# A minibinder and a solute-binding protein, one side chain at a time

We begin with a helical minibinder of 91 residues, which lays its third and fourth helices, part of its first, and an acidic N-terminal loop against the target. That target is a solute-binding protein family 3/N-terminal domain-containing protein from Rhizobiaceae. Every structure and binding effect here is computed, not measured.

Target sequence: MLSRRLFCATTLTIAAFGAVAQPVKAAGTDTIYYNSSGNKEKTLGFEVLKLALEKSGKSYALKPSPTGYSSNAGMVDAIANGAQIDIAWVNASKAVSSKLLSVPFPVDMGLGGYRLFLIDSRRQAEFSTVRNLQGLKNFIALQGTGWADVDVLRKSNLTVRTGPQKNLYRMTIGKRGDYFARGVNEALNEQAKQVAELPDLSVETSLVLQYPSASIFYVSKARPELRDDLMRGLEAAWKDGSFQKTFLSNPDIKLALDKGNLKSRTIIKIPNPNLPEDILAMDERYWFKP

Starting binder: DDDDENAGYDPAELRDEIAFWRSVLASGALGSPELAELRSLAEEFLALLEQLLKDPADEDLQDRSQRVFNAMLRRHPAAMDDVIEERRRQE

The two are predicted to dock like this:
Amino acid sequence: MLSRRLFCATTLTIAAFGAVAQPVKAAGTDTIYYNSSGNKEKTLGFEVLKLALEKSGKSYALKPSPTGYSSNAGMVDAIANGAQIDIAWVNASKAVSSKLLSVPFPVDMGLGGYRLFLIDSRRQAEFSTVRNLQGLKNFIALQGTGWADVDVLRKSNLTVRTGPQKNLYRMTIGKRGDYFARGVNEALNEQAKQVAELPDLSVETSLVLQYPSASIFYVSKARPELRDDLMRGLEAAWKDGSFQKTFLSNPDIKLALDKGNLKSRTIIKIPNPNLPEDILAMDERYWFKP
Amino acid sequence: DDDDENAGYDPAELRDEIAFWRSVLASGALGSPELAELRSLAEEFLALLEQLLKDPADEDLQDRSQRVFNAMLRRHPAAMDDVIEERRRQE
Repeated sequence: MLSRRLFCATTLTIAAFGAVAQPVKAAGTDTIYYNSSGNKEKTLGFEVLKLALEKSGKSYALKPSPTGYSSNAGMVDAIANGAQIDIAWVNASKAVSSKLLSVPFPVDMGLGGYRLFLIDSRRQAEFSTVRNLQGLKNFIALQGTGWADVDVLRKSNLTVRTGPQKNLYRMTIGKRGDYFARGVNEALNEQAKQVAELPDLSVETSLVLQYPSASIFYVSKARPELRDDLMRGLEAAWKDGSFQKTFLSNPDIKLALDKGNLKSRTIIKIPNPNLPEDILAMDERYWFKP
Repeated sequence: DDDDENAGYDPAELRDEIAFWRSVLASGALGSPELAELRSLAEEFLALLEQLLKDPADEDLQDRSQRVFNAMLRRHPAAMDDVIEERRRQE
């Protein structure tokens, strides 16, 4: 598939006559393609992308890619190889940073690195005795097959079994693993969606597993100006407060902050050896703190 | 999260689980008459895992295998607790 990249002139404003200026519509608008698969338009990342482009000082149009990509690995490779897709937002990793240009601004403020556990509610007492990583090692984690989190957990000597995400909720209740670790911005909404079919599925109440994590934008290496425009727009949105308003207004973020109870939990911290150093070193003000 | 919509089971993990269930069935651990239904469900589960190994992303096979496993656990909880604990000892 050939890459289609439209390099359009920036919108020009002409103030030719008096106090009333008529903006001149740009000759063309640069188009940015994002993954058409996975309902990306309904995510915090998409809301933040629109905001960043609005604040960038350039005229961009967002369009879904002609081809949908059902896996993150496939999507990343397509962007890297010049397919008609320009941008993704995924958890930062050394692997993705080796293939694409990173925009070092955490879209989720690192909240996805605060992991709550989906469990069988009848087993809450077992988890309530855990005080540290050593105690957590007596349990088997469930994660999605191929997720970056699998390696993070295993490198801290946690036992992980994997499967398709749609099965992991049933695998938890079926004791094929003991807990399914999800970001605090995901766990409560996912439990609510599953509880009608799986009434014993609950969010574990006493623990949070924390490691550094950031969802960031990645763009094609062929588009360094887009990377710079996004970073400029994000910094502007942070400075004027519009990023924070967008973040705090997002329903998943609101639910996480209102009901996640992060301050009351025993925190178990582990490293993320796959996180690039430039992402780990991002300004501390961008990182959520409970 | 960085979810993959079409992610399947890991073939290496499927092979490990297949090997475990073959061992359970061959050992005679489920051979008593009161466990005949569990033995039959375990044979069905193993057959579904073997099919899954050929196509780990097949959603119908994923769903069917999980339903069979959940039935084993629901209908035979004491025997399944023993099997689950034995698998944990081998890890």

The binder's Tyr9 rests on the target's Gly163, Pro164 and Met171, while its Glu13 pairs with target Arg154. Helices 3 and 4 run along a basic surface that includes target Lys166, Arg170, Lys175 and Arg176. This design is our first lead, and each variant is made from the current lead and compared with it.

## 1. Arg67 to Asp

Binder Arg67, on helix 3, has no lasting contact with the target. Mutating it to Asp appears to improve predicted binding.

The new carboxylate forms a salt bridge with target Arg170. The likely reason for the gain is that a negative charge suits this basic neighborhood better than a positive one. We carry Asp67 forward.

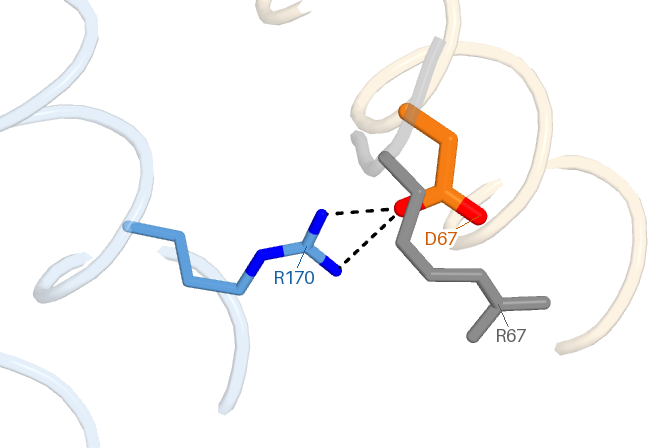
Binder Arg67 to Asp beside target Arg170, with the old side chain gray, the new one orange and the target blue. Throughout, dashed lines are the polar contacts of just the one model drawn; some don't hold up in repeat predictions, and the text doesn't count them.

## 2. Ile84 to Asp

On helix 4, binder Ile84 leans against target Lys175. Per the model, binding after mutation to Asp moves neither up nor down.

Asp84 finds no steady partner, so a nearby lysine does not guarantee a salt bridge. The lost packing seems dispensable, and the current lead stands.

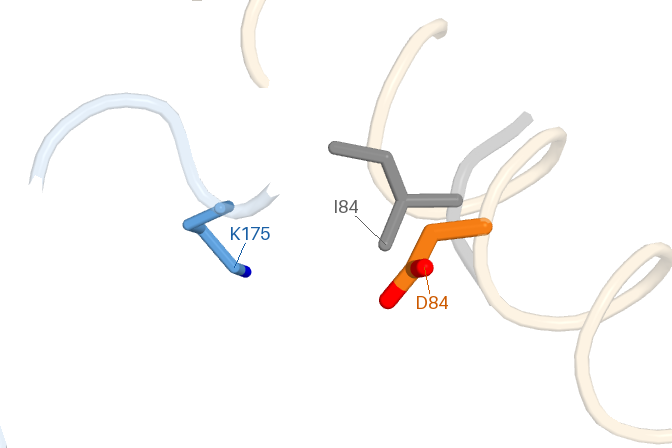
Binder Ile84 to Asp, with target Lys175.

## 3. Tyr9 to Ile

Binder Tyr9, in the loop before helix 1, covers target Gly163, Pro164 and Met171 and hydrogen bonds to Asn167. The change to Ile is predicted to hurt binding badly.

Only the Pro164 contact survives. Isoleucine is hydrophobic, but it lacks the broad ring and the hydroxyl, which probably explains the loss. We keep Tyr9.

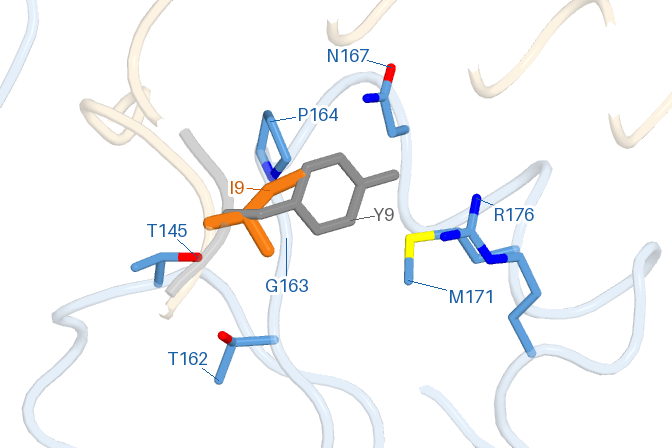
Binder Tyr9 to Ile, with target Gly163, Pro164, Asn167 and Met171.

## 4. Asn6 to Leu

In the current lead, loop residue Asn6 only grazes target Pro164. Leu here is expected to leave affinity intact.

The leucine settles against target Thr145 and Gly146, but extra packing from a presumably mobile loop may be worth little. Asn6 stays.

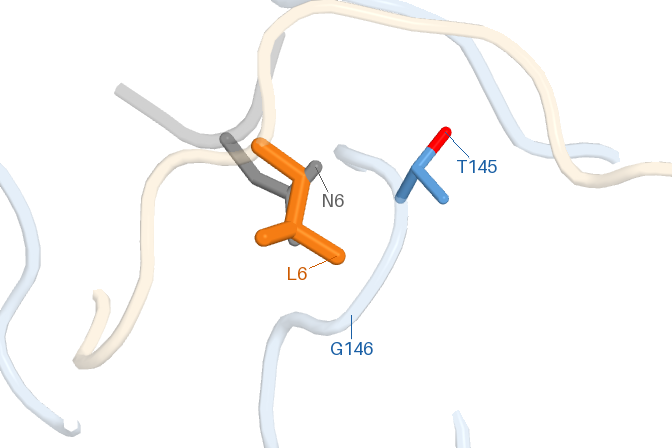
Binder Asn6 to Leu, with target Thr145 and Gly146.

## 5. Asp4 to His

Binder Asp4, in the same loop, lies against target Ser71 and Asn72. Mutation to His appears to have no real effect on modelled binding.

The histidine just brushes target Trp147 and Gln165, while binder Asp3 trades its salt bridge from target Lys40 to Arg182. The loop seems to absorb the change by rearranging. We keep the current lead.

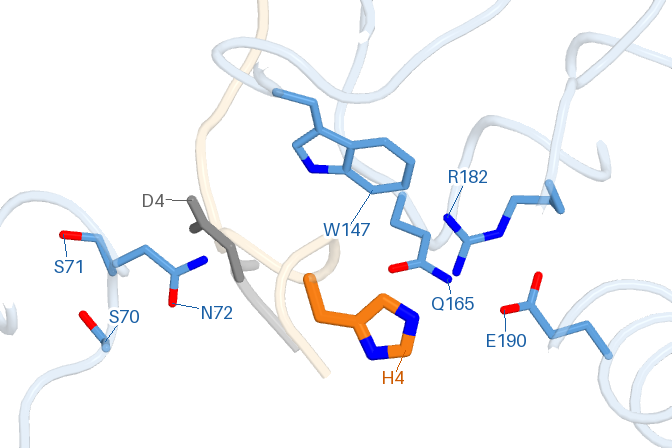
Binder Asp4 to His, with target Ser71, Asn72, Trp147 and Gln165.

## 6. Glu13 to Val

Now to helix 1. Binder Glu13 forms a salt bridge with target Arg154, touches Arg161 and Thr162, and hydrogen bonds to both the backbone and side chain of Thr162. Per the model, binding after mutation to Val moves sharply downward.

Valine retains only the packing against Arg161. The salt bridges from binder Glu17 to target Arg176 and from binder Asp67 to target Arg170 also disappear, suggesting that Glu13 helps seat the whole binder. Glu13 stays.

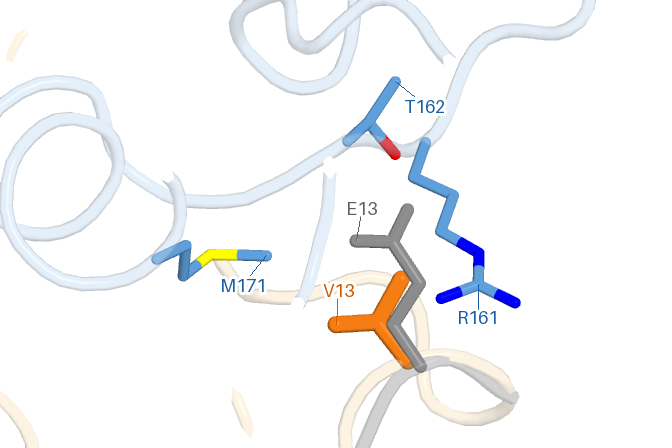
Binder Glu13 to Val, with the old binder laid onto the new pose near target Arg161, Thr162 and Met171.

## 7. Glu13 to Asp

Take the same glutamate, with its links to target Arg154, Arg161 and Thr162, and shorten it by one methylene. The change to Asp is predicted to hurt binding severely.

Asp13 still hydrogen bonds to Thr162, but loses that residue's backbone and the Arg154 salt bridge. Taken with the valine, this suggests that the position needs both charge and reach. Again we keep Glu13.

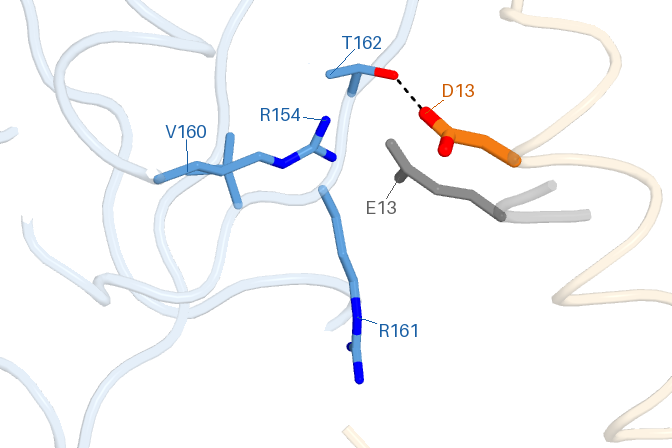
Binder Glu13 to Asp, with target Arg154, Arg161 and Thr162.

## 8. Asp4 to Tyr

We return to binder Asp4, beside target Ser71 and Asn72. Tyr at this position is expected to leave affinity about where it is.

The tyrosine meets target Gly38 and hydrogen bonds to the backbone of target Tyr69. Since Asp, His and Tyr fare alike, this position probably asks for no particular chemistry. The current lead is unchanged.

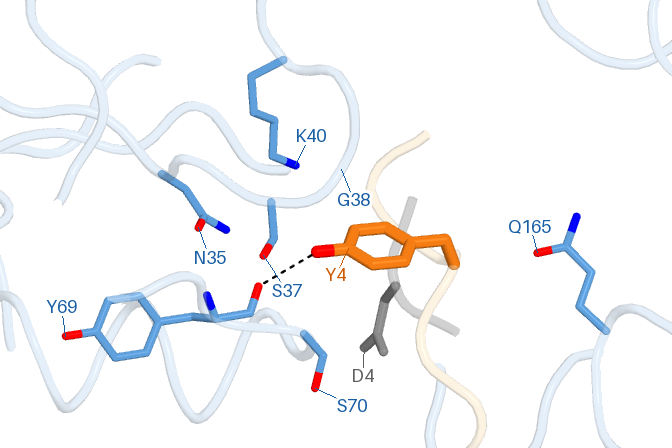
Binder Asp4 to Tyr, with target Gly38, Lys40 and Tyr69.

## 9. Asp3 to Ser

Next door, binder Asp3 forms a salt bridge with target Lys40 in the current lead. Mutation to Ser appears to make no difference to predicted binding.

Serine holds no stable contact. The Lys40 bridge also vanishes in several other variants without an evident penalty, so it likely contributes little. We stay with Asp3.

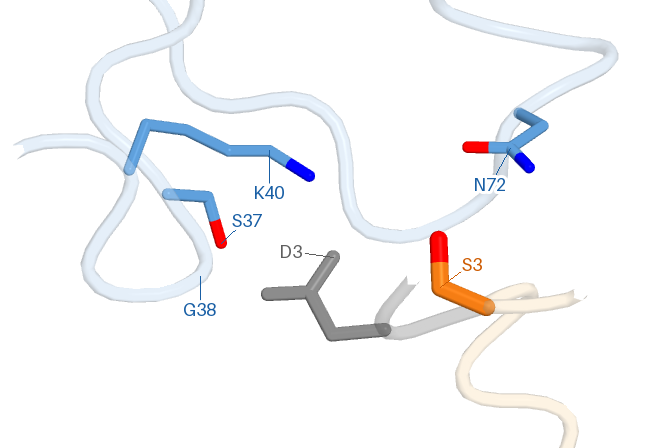
Binder Asp3 to Ser, with target Ser37, Gly38, Lys40 and Asn72.

## 10. Asn70 to Asp

On helix 3, binder Asn70 makes only glancing contact with target Arg170 and Gly174. Per the model, binding after mutation to Asp moves upward.

Asp70 forms a salt bridge with Arg170, joining binder Asp67 one helical turn away. The side chain hardly changes in size, so charge is the likely explanation. This variant becomes the current lead.

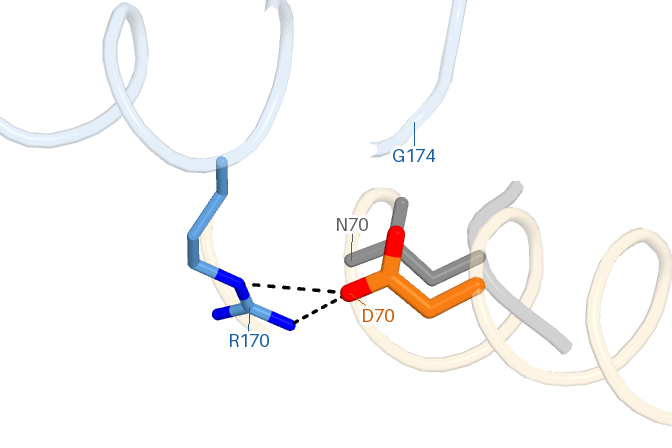
Binder Asn70 to Asp, with target Arg170 and Gly174.

## 11. Asp1 to Glu and Arg87 to Asn

Here two mutations arrive together. Binder Asp1 hydrogen bonds to target Ser215, and binder Arg87, on helix 4, rests against target Arg161 despite their like charges. Changing them to Glu and Asn, respectively, is predicted to hurt binding.

Glu1 merely skims Ser215 and nearby target residues, and Asn87 scarcely reaches Arg161. Lost contact may outweigh any relief from repulsion, though we cannot assign the cost to either mutation. Neither is kept.

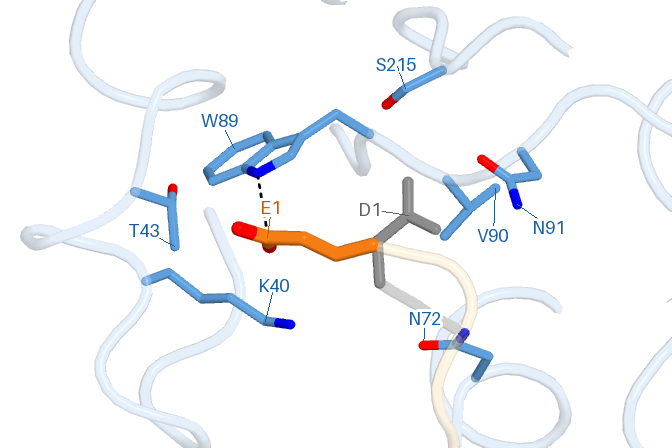
Binder Asp1 to Glu, with target Asn72, Trp89, Val90, Asn91 and Ser215.

## 12. Glu5 to Val

Binder Glu5, in the N-terminal loop, lightly touches target Ser70 in the current lead. Val here is expected to leave affinity intact.

Val5 makes a backbone-to-backbone hydrogen bond with Ser70. Glutamate makes that same bond in the starting design, so the side chain probably matters little. The current lead stands.

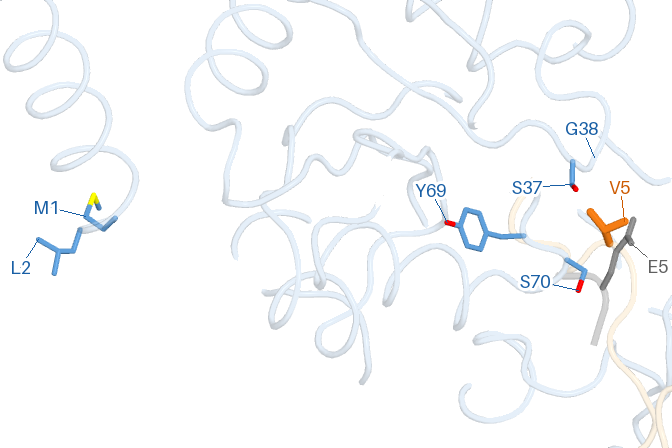
Binder Glu5 to Val, with target Tyr69 and Ser70.

## 13. Gln62 to Ile and Phe69 to Trp

Both positions lie on helix 3. Binder Gln62 touches target Pro164 and hydrogen bonds to Lys166, while binder Phe69 lies against target Arg176. Together, Ile62 and Trp69 appear to improve predicted binding.

Ile62 fits against target Pro164 and Asn167. Trp69 keeps the Arg176 contact and adds a hydrogen bond to the backbone of target Gly174, something a phenyl ring cannot offer. Binder Gln66 also engages Asn167, although binder Glu59 and Asp63 give up contacts with Lys166. Closer packing and the new hydrogen bonds could both contribute, and we cannot separate the two mutations. Both go forward.

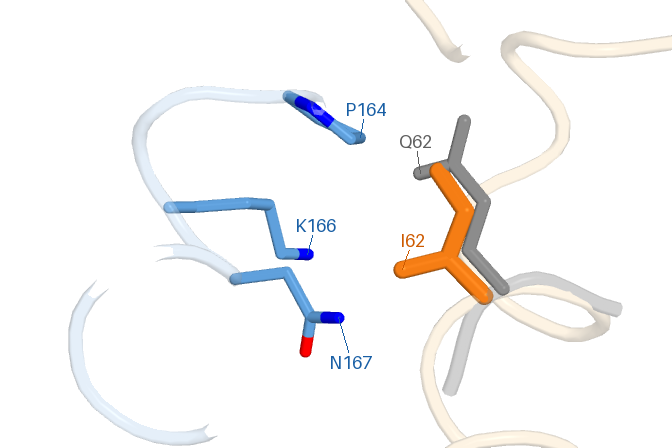
Binder Gln62 to Ile, with target Pro164, Lys166 and Asn167.

## 14. Ala7 to Val

Binder Ala7, in the loop, sits at the edge of contact with target Thr145 and Pro164. Per the model, binding after mutation to Val holds level.

Valine does rest against Thr145, but this small addition seems too peripheral to matter. We keep Ala7.

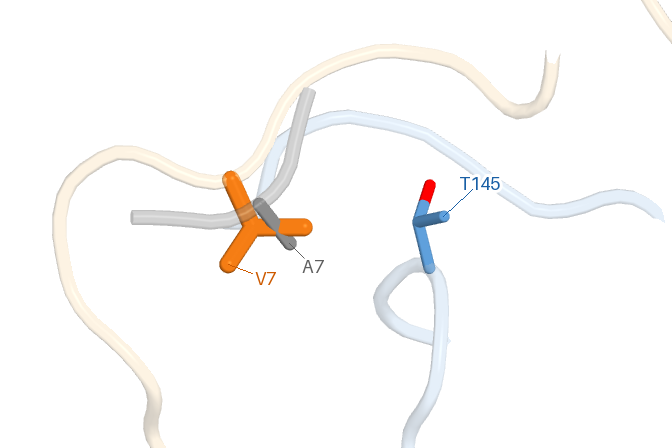
Binder Ala7 to Val, with target Thr145.

## 15. Tyr9 to Ser

Binder Tyr9 still spans target Gly163, Pro164 and Met171 and hydrogen bonds to Asn167. The change to Ser, which also carries a hydroxyl, is predicted to hurt binding greatly.

This variant cannot be placed reliably on the target, so we have no contacts to interpret. Alongside the isoleucine result, it suggests that neither a small polar group nor aliphatic bulk replaces tyrosine. Tyr9 stays.

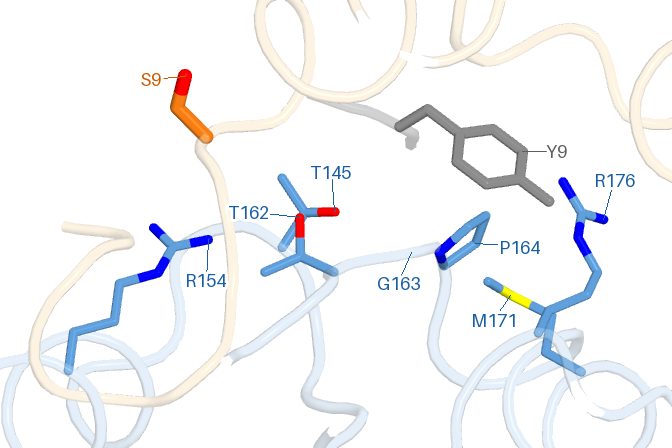
Binder Tyr9 to Ser, with the variant laid onto the earlier design's pose near target Gly163, Pro164 and Met171.

## The resulting design and what this target wants

The best design overall is variant 13, which combines Arg67 to Asp, Asn70 to Asp, Gln62 to Ile and Phe69 to Trp. It is predicted to bind far better than the start, and its interface is modelled with confidence.

Final binder: DDDDENAGYDPAELRDEIAFWRSVLASGALGSPELAELRSLAEEFLALLEQLLKDPADEDLIDRSQDVWDAMLRRHPAAMDDVIEERRRQE

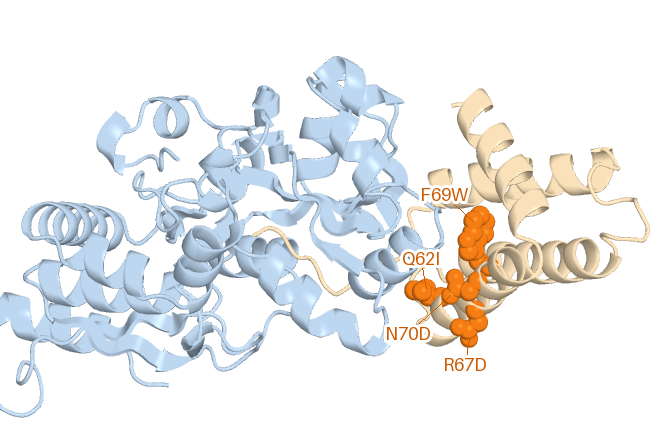
The whole final complex, with the target pale blue, the binder pale orange and the side chains that differ from the start as orange spheres.

So what do the predictions favor? First, two anchors in the binder: a tyrosine at position 9, covering the patch around target Pro164 and bonding to Asn167, and a glutamate at position 13, long enough to join target Arg154 and Thr162.

Second, they favor a helix 3 that complements the target's basic face. That means aspartates at binder positions 67 and 70 for target Arg170, and the combination of Ile62, near target Pro164, with Trp69, near target Gly174 and Arg176.

They argue against shortening or neutralizing binder Glu13, removing the ring of Tyr9, leaving arginine at position 67, or pairing Glu1 with Asn87. And they are largely indifferent to the mutations tried at binder positions 3 through 7 and at 84. Even on this basic surface, an added acid seems to pay only where it reaches a partner.